A proline sits in a loop of the Wzt C-terminal domain-containing protein from bacteria, its ring offering a small nonpolar surface beside a methionine. This protein is the target, and the binder is a nanobody of 116 residues.

Target sequence: MDIQIAALCDAATDSHGKLNILGTFDTINAGQLPAVHPQCSIALRLVFNKMEEGHKELKLTFVDEDGKLVMPSIDIPVDVQVPDDTSFISRNFIINIQQLRFERAGHFGIDIALAGHHVGSIPLLVRHTAAAQPPQDA

Starting nanobody: EVQLVESGGGLVQAGGSLRLFCAASGFTISDYDMAWLRQAPGKRREWVALILKDGVTFYADSVKDRFTISRDNAKNTVSLQMNSLKPEDTAIYFCARDDEDGRALWGQGTQVTVSS

This is the structural model for those sequences.
Amino acid sequence: MDIQIAALCDAATDSHGKLNILGTFDTINAGQLPAVHPQCSIALRLVFNKMEEGHKELKLTFVDEDGKLVMPSIDIPVDVQVPDDTSFISRNFIINIQQLRFERAGHFGIDIALAGHHVGSIPLLVRHTAAAQPPQDA
Amino acid sequence: EVQLVESGGGLVQAGGSLRLFCAASGFTISDYDMAWLRQAPGKRREWVALILKDGVTFYADSVKDRFTISRDNAKNTVSLQMNSLKPEDTAIYFCARDDEDGRALWGQGTQVTVSS
């Protein structure tokens, strides 16, 4: 299994197997804490081969800079079927987040596990500034 | 005794709405992250929505902009507003309390059936 795409973004959609991503980011600049980010998404595109057919579980885990869980894990069942006329299949996963709240600045991450094995992570930096900074390129 | 009881399920036409309720007893919901899950016939239980103690909400893409999870700490309840229902939303819906040690407490579920 390969991770083709793993990102935080402003929005994502799946159009008939095509993953559309608007505004990927890895940093939130906050003028005050607690900071609330009204809306964002996690967008994933995973590629499976024929040897990986079957039932699997995708687990997303939010962790702080010490590796401590900041929320319950999100478990997504995945049924992988690879058609006979291809050597691989791609699957899109979108998790929509509202009112994302940070009590403290720091380094956070979203750990990605498939069938109990860590396969990747998405970094997120939350910075506290004395004044609001202009938005960085999303 | 610690308990979750779901209600508000029923039969509804496609495009319709339902509001599910989850009443908690034996504990205070404001101390916990709470979730809704569902299980369609012949499928595994899947996550639908999550609300954290601090009010952060998470939604599966299949329900984004149609479903809203909320809590009423004064009534010790969690609710799921389901709008623009589709036949694929047909499932048994479960309320769950997520424990910090990875366990979940959940109720018996309530049936939602969406006719085409």
């Amino acid at each position: 299994m390969d991770i083709q795409i793993a990102a935080l973004c402003d929005a994502a959609t799946d159009s008939h197997g095509k993953l559309n991503i608007l505004g990927t980011f890895d940093t939130i600049n906050a003028g005050q804490l607690p900071a609330v980010h009204p809306q964002c998404s996690i967008a994933l595109r995973l590629v499976f081969n024929k040897m990986e057919e079957g039932h699997k579980e995708l687990k997303l885990t939010f962790v702080d800079e010490d590796g401590k869980l900041v929320m319950p894990s999100i478990d997504i069942p995945v049924d992988v079927q690879v058609p006979d006329d291809t050597s691989f299949i791609s699957r899109n996963f979108i998790i929509n987040i509202q009112q994302l709240r940070f009590e403290r600045a720091g380094h956070f991450g979203i750990d990605i596990a498939l069938a109990g094995h860590h396969v990747g992570s998405i970094p997120l930096l939350v910075r506290h500034t004395a004044a609001a900074q202009p938005p960085q390129d999303a | 005794e610690v308990q979750l009881v779901e209600s508000g399920g029923g039969l509804v036409q496609a495009g319709g709405s339902l509001r599910l309720f989850c009443a908690a007893s034996g504990f205070t919901i404001s101390d916990y992250d709470m979730a809704w899950l569902r299980q369609a016939p012949g499928k595994r239980r899947e996550w639908v929505a999550l609300i954290l103690k601090d009010g952060v909400t998470f939604y599966a893409d299949s329900v984004k902009d149609r479903f809203t999870i909320s809590r009423d700490n004064a009534k010790n309840t969690v609710s799921l507003q389901m709008n623009s229902l589709k036949p694929e939303d047909t499932a048994i819906y479960f309320c769950a309390r997520d424990d910090e040690d990875g366990r979940a407490l959940w109720g018996q579920g309530t049936q939602v059936t969406v006719s085409s």

Residues are numbered sequentially along each chain, not by an antibody scheme. All the structures and binding outcomes here are computed, and none is measured. Each mutant carries one change and is compared with the incumbent, the best design so far.

What does glycine do in place of the nanobody's Tyr59, in CDR2? The starting design has no reliable placement on the target, so the tyrosine has no assignable partners. The mutant scores below the incumbent and is dropped. It has no reliable placement either, so contacts cannot explain the loss.

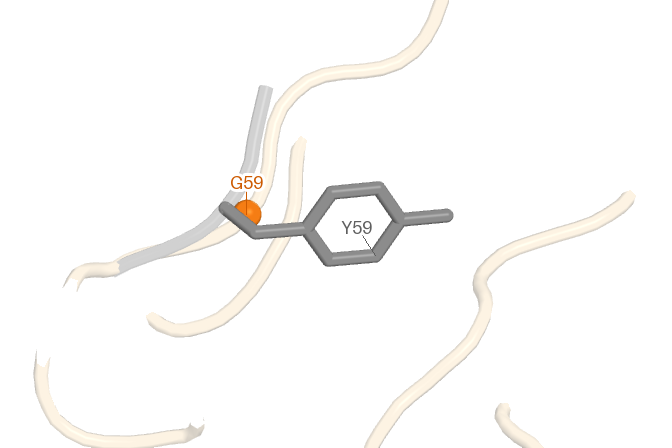
Glycine in place of Tyr59, with the old binder laid onto the new pose and no target residue near enough to draw; close-ups show old side chains in gray, new ones in orange and target residues in blue. Each close-up shows one of several predicted models, with close polar atoms joined by dashes; the text counts only contacts that most of the models share.

What about leucine in place of Phe58, next door in CDR2? The phenylalanine's partners are equally unknown. This change is expected to hurt, and the starting design stays. The model still cannot settle where the nanobody sits, leaving no structural reason to offer.

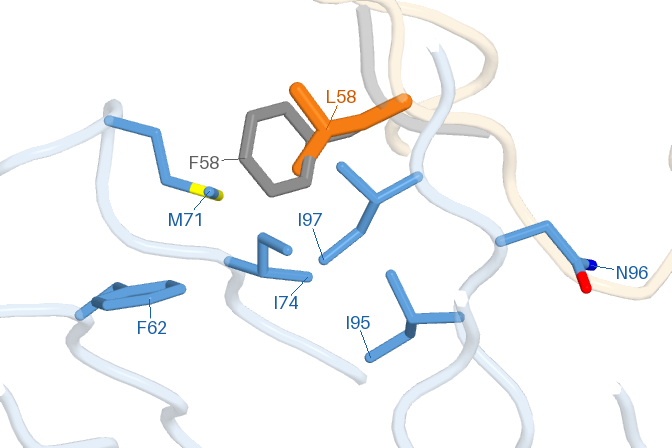
Leucine in place of Phe58, with target Phe62, Met71, Ile74, Ile95, Asn96 and Ile97.

How does threonine fare in place of Val56, another CDR2 residue without assignable contacts? The mutant scores far above the start and becomes the incumbent. The nanobody now has a defined position, with Thr56 hydrogen-bonding to the backbone of target Gln99 and Arg101 and resting against Gln99 and Leu100. Threonine is shaped like valine but trades a methyl for a hydroxyl, which probably anchors the loop to backbone groups that valine's side chain cannot satisfy.

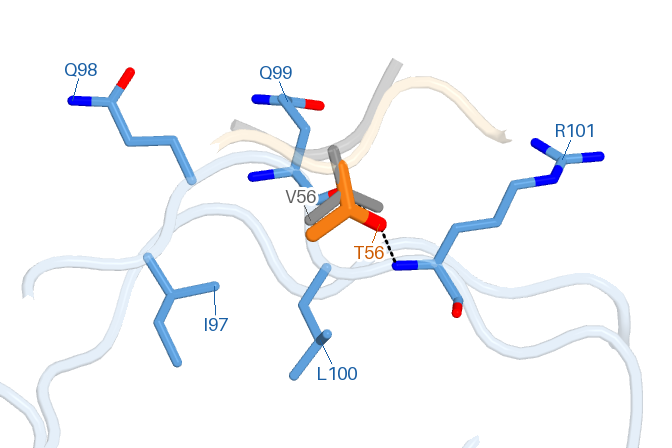
Threonine in place of Val56, with target Ile97, Gln98, Gln99, Leu100 and Arg101.

In CDR1, Asp33 lies against the target's loop proline, Pro72. What follows from glutamate in place of Asp33? The change is expected to hurt and is not kept. Glutamate meets the same proline and has the same charge, so its extra length may be the difficulty, though the contacts do not show why.

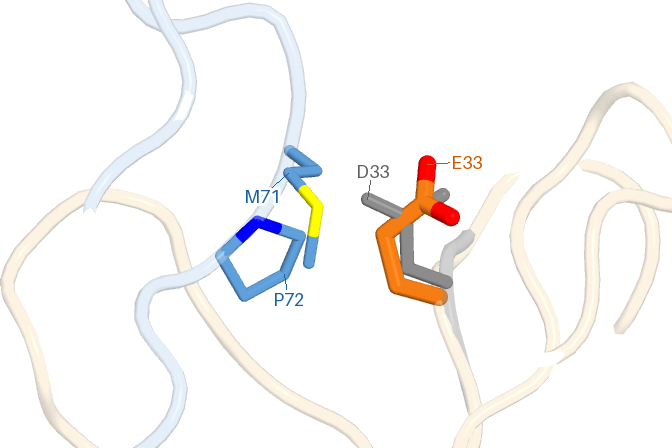
Glutamate in place of Asp33, with target Met71 and Pro72.

Gly102, in CDR3, has no lasting contact with the target. What is the effect of aspartate in place of Gly102? The mutant scores about level with the incumbent, which stays. Aspartate finds no steady partner either, so the added charge probably sits outside the interface.

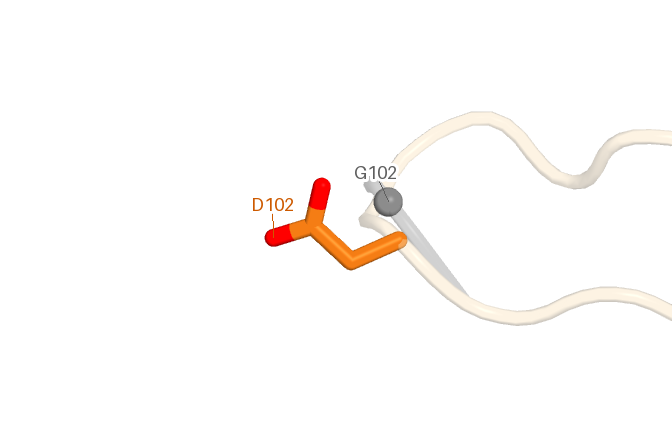
Aspartate in place of Gly102, with no target residue near enough to draw.

Thr57, in CDR2, hydrogen-bonds to the backbone of target Gln98, including through its own main chain. What happens with proline in place of Thr57? The mutant scores far below the incumbent and is discarded. The nanobody no longer has a dependable position. Proline lacks an amide hydrogen and restricts backbone shape, so it likely breaks the strand-like pairing with the target.

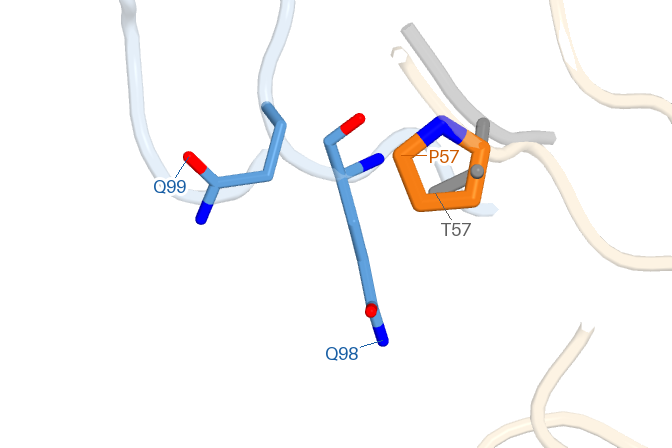
Proline in place of Thr57, laid onto the earlier design's pose, with target Gln98 and Gln99.

What does leucine in place of Phe58 do with Thr56 present? The phenylalanine now lies among target Phe62, Met71, Ile74 and Ile97. Here the change is expected to help, and it is carried forward. Leucine keeps Met71 and Ile97, gives up Phe62 and Ile74, and gains Ile95. A smaller, more flexible side chain may suit this hydrophobic patch better than a flat ring. Since the same change lost earlier, its value apparently depends on Thr56 first holding the loop on the target.

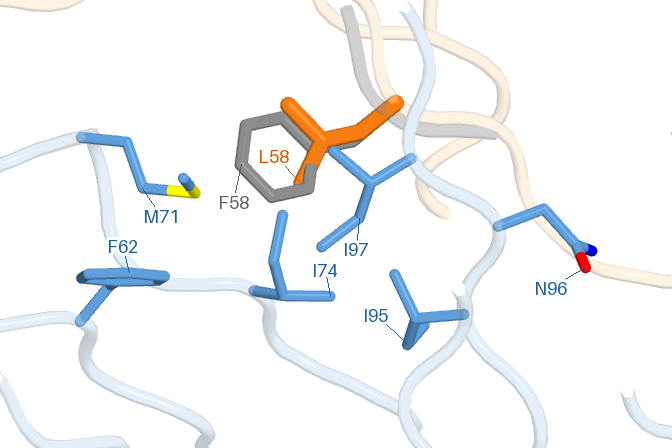
Leucine in place of Phe58 in the Thr56 design, with target Phe62, Met71, Ile74, Ile95, Asn96 and Ile97.

How does leucine compare in place of Thr57, whose main chain pairs with target Gln98? It scores above the incumbent and takes over. The backbone hydrogen bond survives, and the leucine side chain also leans on Gln98. Unlike proline, leucine can maintain the pairing, and its added nonpolar surface may contribute.

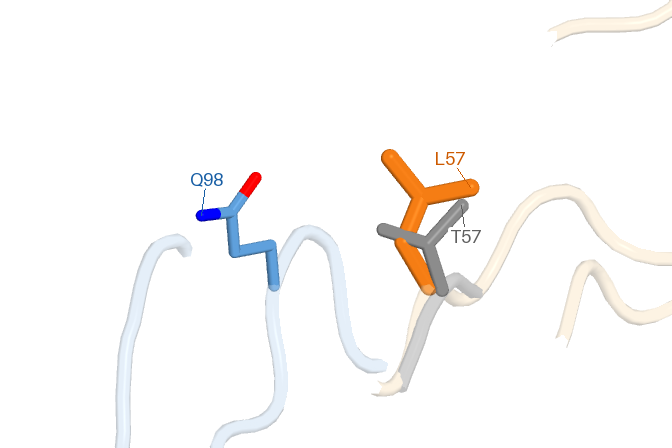
Leucine in place of Thr57, with target Gln98.

Tyr59 now pairs its backbone with target Asn96 and lays its side chain against Gln98. What comes of histidine in place of Tyr59? The change is expected to hurt, so tyrosine stays. Histidine keeps the backbone pairing but exchanges the broad contact with Gln98 for a hydrogen bond. An exposed hydrogen bond competes with water and may be worth less than the cover of a larger ring.

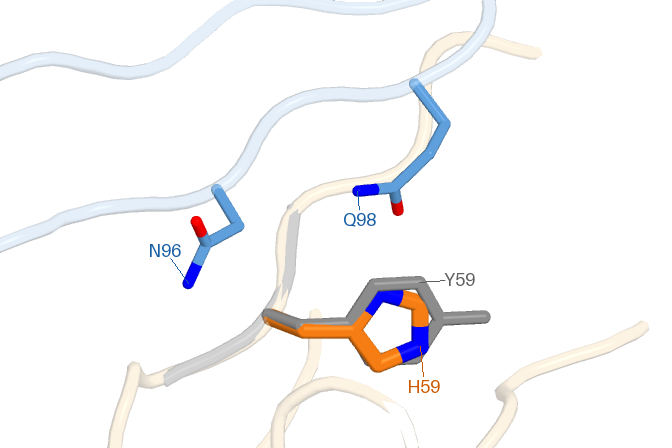
Histidine in place of Tyr59, with target Asn96 and Gln98.

Leu57 meets target Gln98 with both backbone and side chain. Where does isoleucine in place of Leu57 land? It scores about the same, and leucine is retained. The backbone bond persists while the side-chain contact disappears. That contact therefore seems an incomplete explanation of leucine's earlier gain; an aliphatic residue that preserves the pairing may be enough.

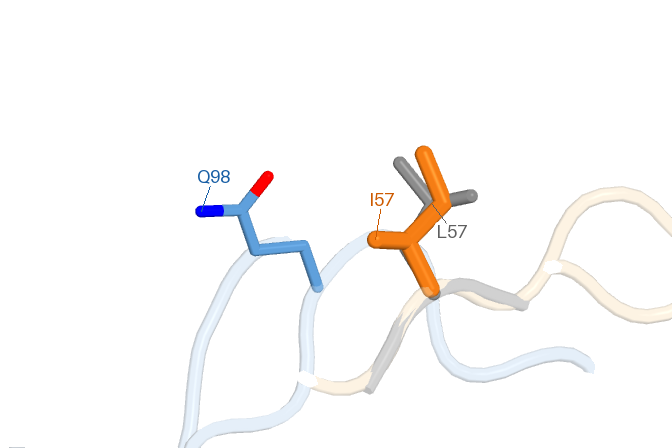
Isoleucine in place of Leu57, with target Gln98.

With Leu57 and Leu58 installed, Asp33 still rests on target Pro72. What does glutamate in place of Asp33 do in this setting? The mutant scores far below the incumbent and is rejected. Glutamate again touches Pro72, so the contacts do not account for the larger penalty. A more settled interface may leave less room for extra length.

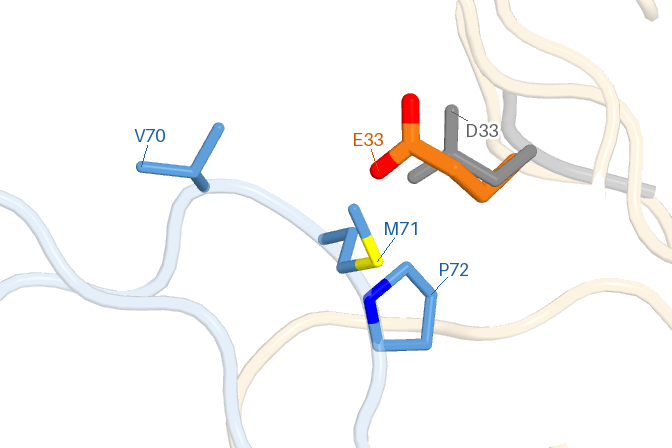
Glutamate in place of Asp33 in the Leu57 and Leu58 design, with target Val70, Met71 and Pro72.

Leu50, in CDR2, only grazes target Pro72 and Ile74. What about phenylalanine in place of Leu50? The change is expected to make little difference and is not adopted. The ring does make fuller contact with both residues, but the cost of accommodating it may cancel the benefit.

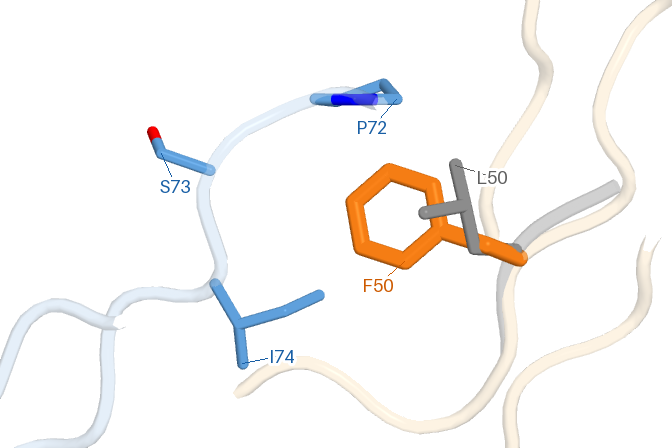
Phenylalanine in place of Leu50, with target Pro72, Ser73 and Ile74.

How does valine serve in place of Tyr59, which pairs with target Asn96 and covers Gln98? It scores below the incumbent, and tyrosine remains. Valine keeps the pairing, and its backbone makes a further hydrogen bond to Asn96, but it loses Gln98. As with histidine, added hydrogen bonding does not seem to replace the tyrosine ring.

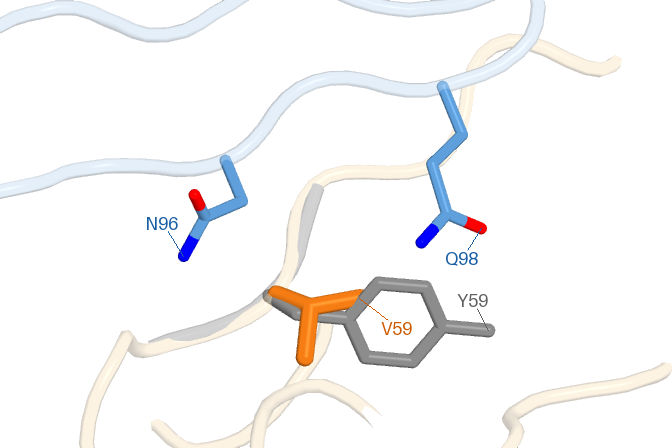
Valine in place of Tyr59, with target Asn96 and Gln98.

What results from methionine in place of Asp33, the neighbor of target Pro72? The change is expected to hurt greatly and is discarded. Methionine touches Met71 as well as Pro72, but elsewhere the nanobody's framework Arg44 loses its salt bridge to target Asp79. The longer side chain may nudge the whole nanobody out of position. Since charged glutamate and neutral methionine both lose, length is the likelier shared problem.

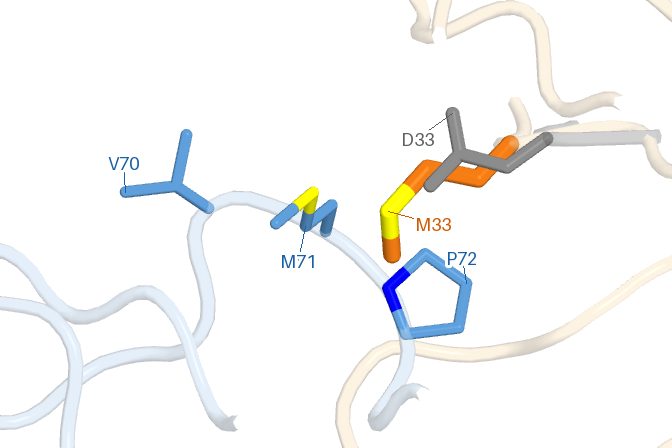
Methionine in place of Asp33, with target Val70, Met71 and Pro72.

The nanobody's Asp98, in CDR3, also lies against target Pro72. What is the effect of tyrosine in place of Asp98? The mutant scores above the incumbent and replaces it. The partner is still Pro72, so the explanation may lie in the quality of the contact. Aromatic rings stack well on proline, and the change also removes a charge from beside a nonpolar surface.

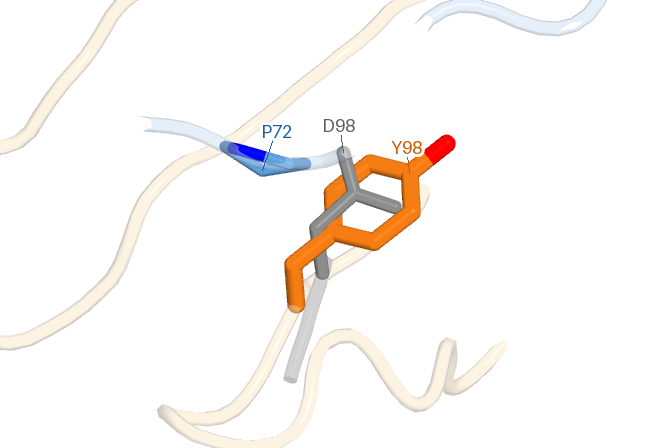
Tyrosine in place of nanobody Asp98, with target Pro72.

Glu100, in CDR3, just brushes target Leu69. How does methionine do in place of Glu100? It scores roughly even with the incumbent and is left aside. Methionine makes no persistent contact, which suggests that this position is too peripheral for a hydrophobic side chain to matter.

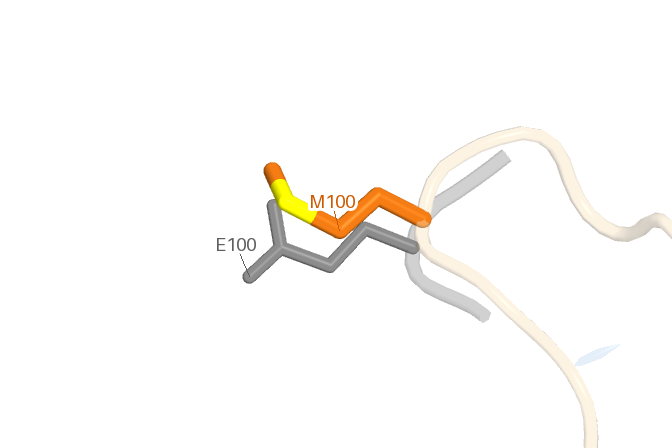
Methionine in place of nanobody Glu100, with no target residue near enough to draw.

Asp54, in CDR2, sits against target Arg101. What happens with serine in place of Asp54? Predicted binding is about unchanged, and aspartate stays. Serine still touches Arg101, while the nanobody's Leu57 loses its side-chain contact with target Gln98. Neither that contact nor the negative charge near the arginine appears essential.

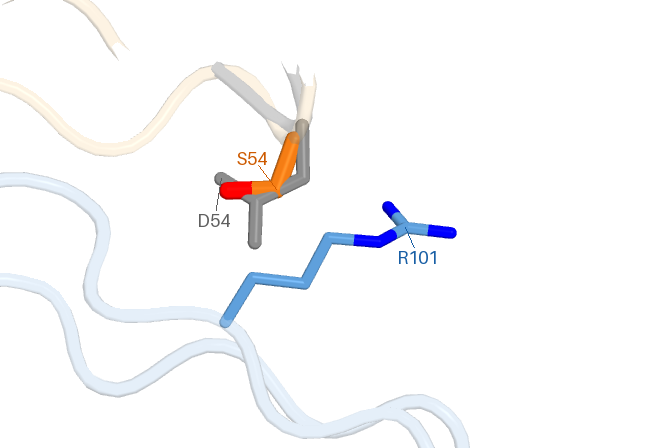
Serine in place of Asp54, with target Arg101.

The nanobody's Asp101, in CDR3, has no regular partner on the target. What does asparagine do in place of Asp101? The mutant scores on a par with the incumbent and is not kept. Asparagine only skims target Leu69, probably too lightly to count.

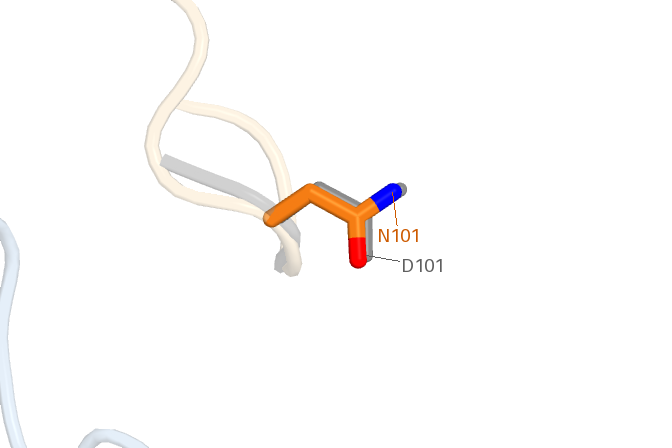
Asparagine in place of nanobody Asp101, with no target residue near enough to draw.

The best design overall carries Thr56, Leu57, Leu58 and Tyr98. It scores far above the start, and its interface is predicted with confidence.

Final nanobody: EVQLVESGGGLVQAGGSLRLFCAASGFTISDYDMAWLRQAPGKRREWVALILKDGTLLYADSVKDRFTISRDNAKNTVSLQMNSLKPEDTAIYFCARYDEDGRALWGQGTQVTVSS

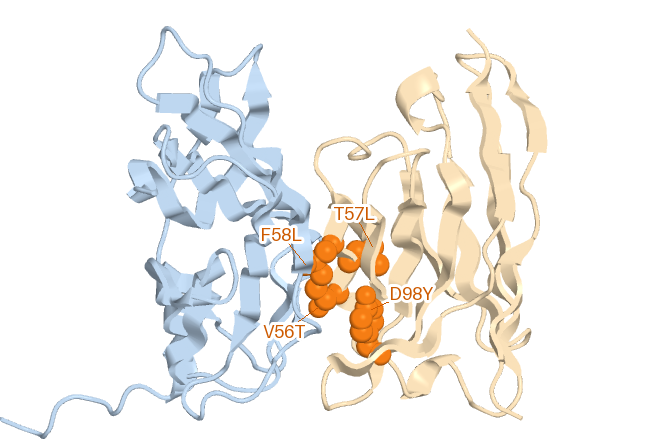
The final complex, with the target pale blue, the nanobody pale orange and the side chains that differ from the start as orange spheres.

The predictions favor a binder that lays CDR2 along the target from Asn96 to Arg101. Nanobody position 56 wants threonine's hydroxyl to reach the target backbone. Positions 57 and 59 pair their main chains with target Gln98 and Asn96, with leucine or isoleucine preferred at 57 and tyrosine at 59. Once that loop is anchored, leucine suits position 58, against target Met71 and Ile97. Around target Pro72, the favored arrangement is a short aspartate at nanobody position 33 and a tyrosine at 98.

The framework also contributes in the model, though no mutant tests it: Trp47 covers target Ile74 and Ile95, Arg44 forms a salt bridge with target Asp79, and Asp61 hydrogen-bonds to target Asn96. The predictions argue against proline at nanobody position 57, longer side chains at 33 and smaller ones at 59. They show little to gain from the changes tried at 50, 54 and 100 through 102.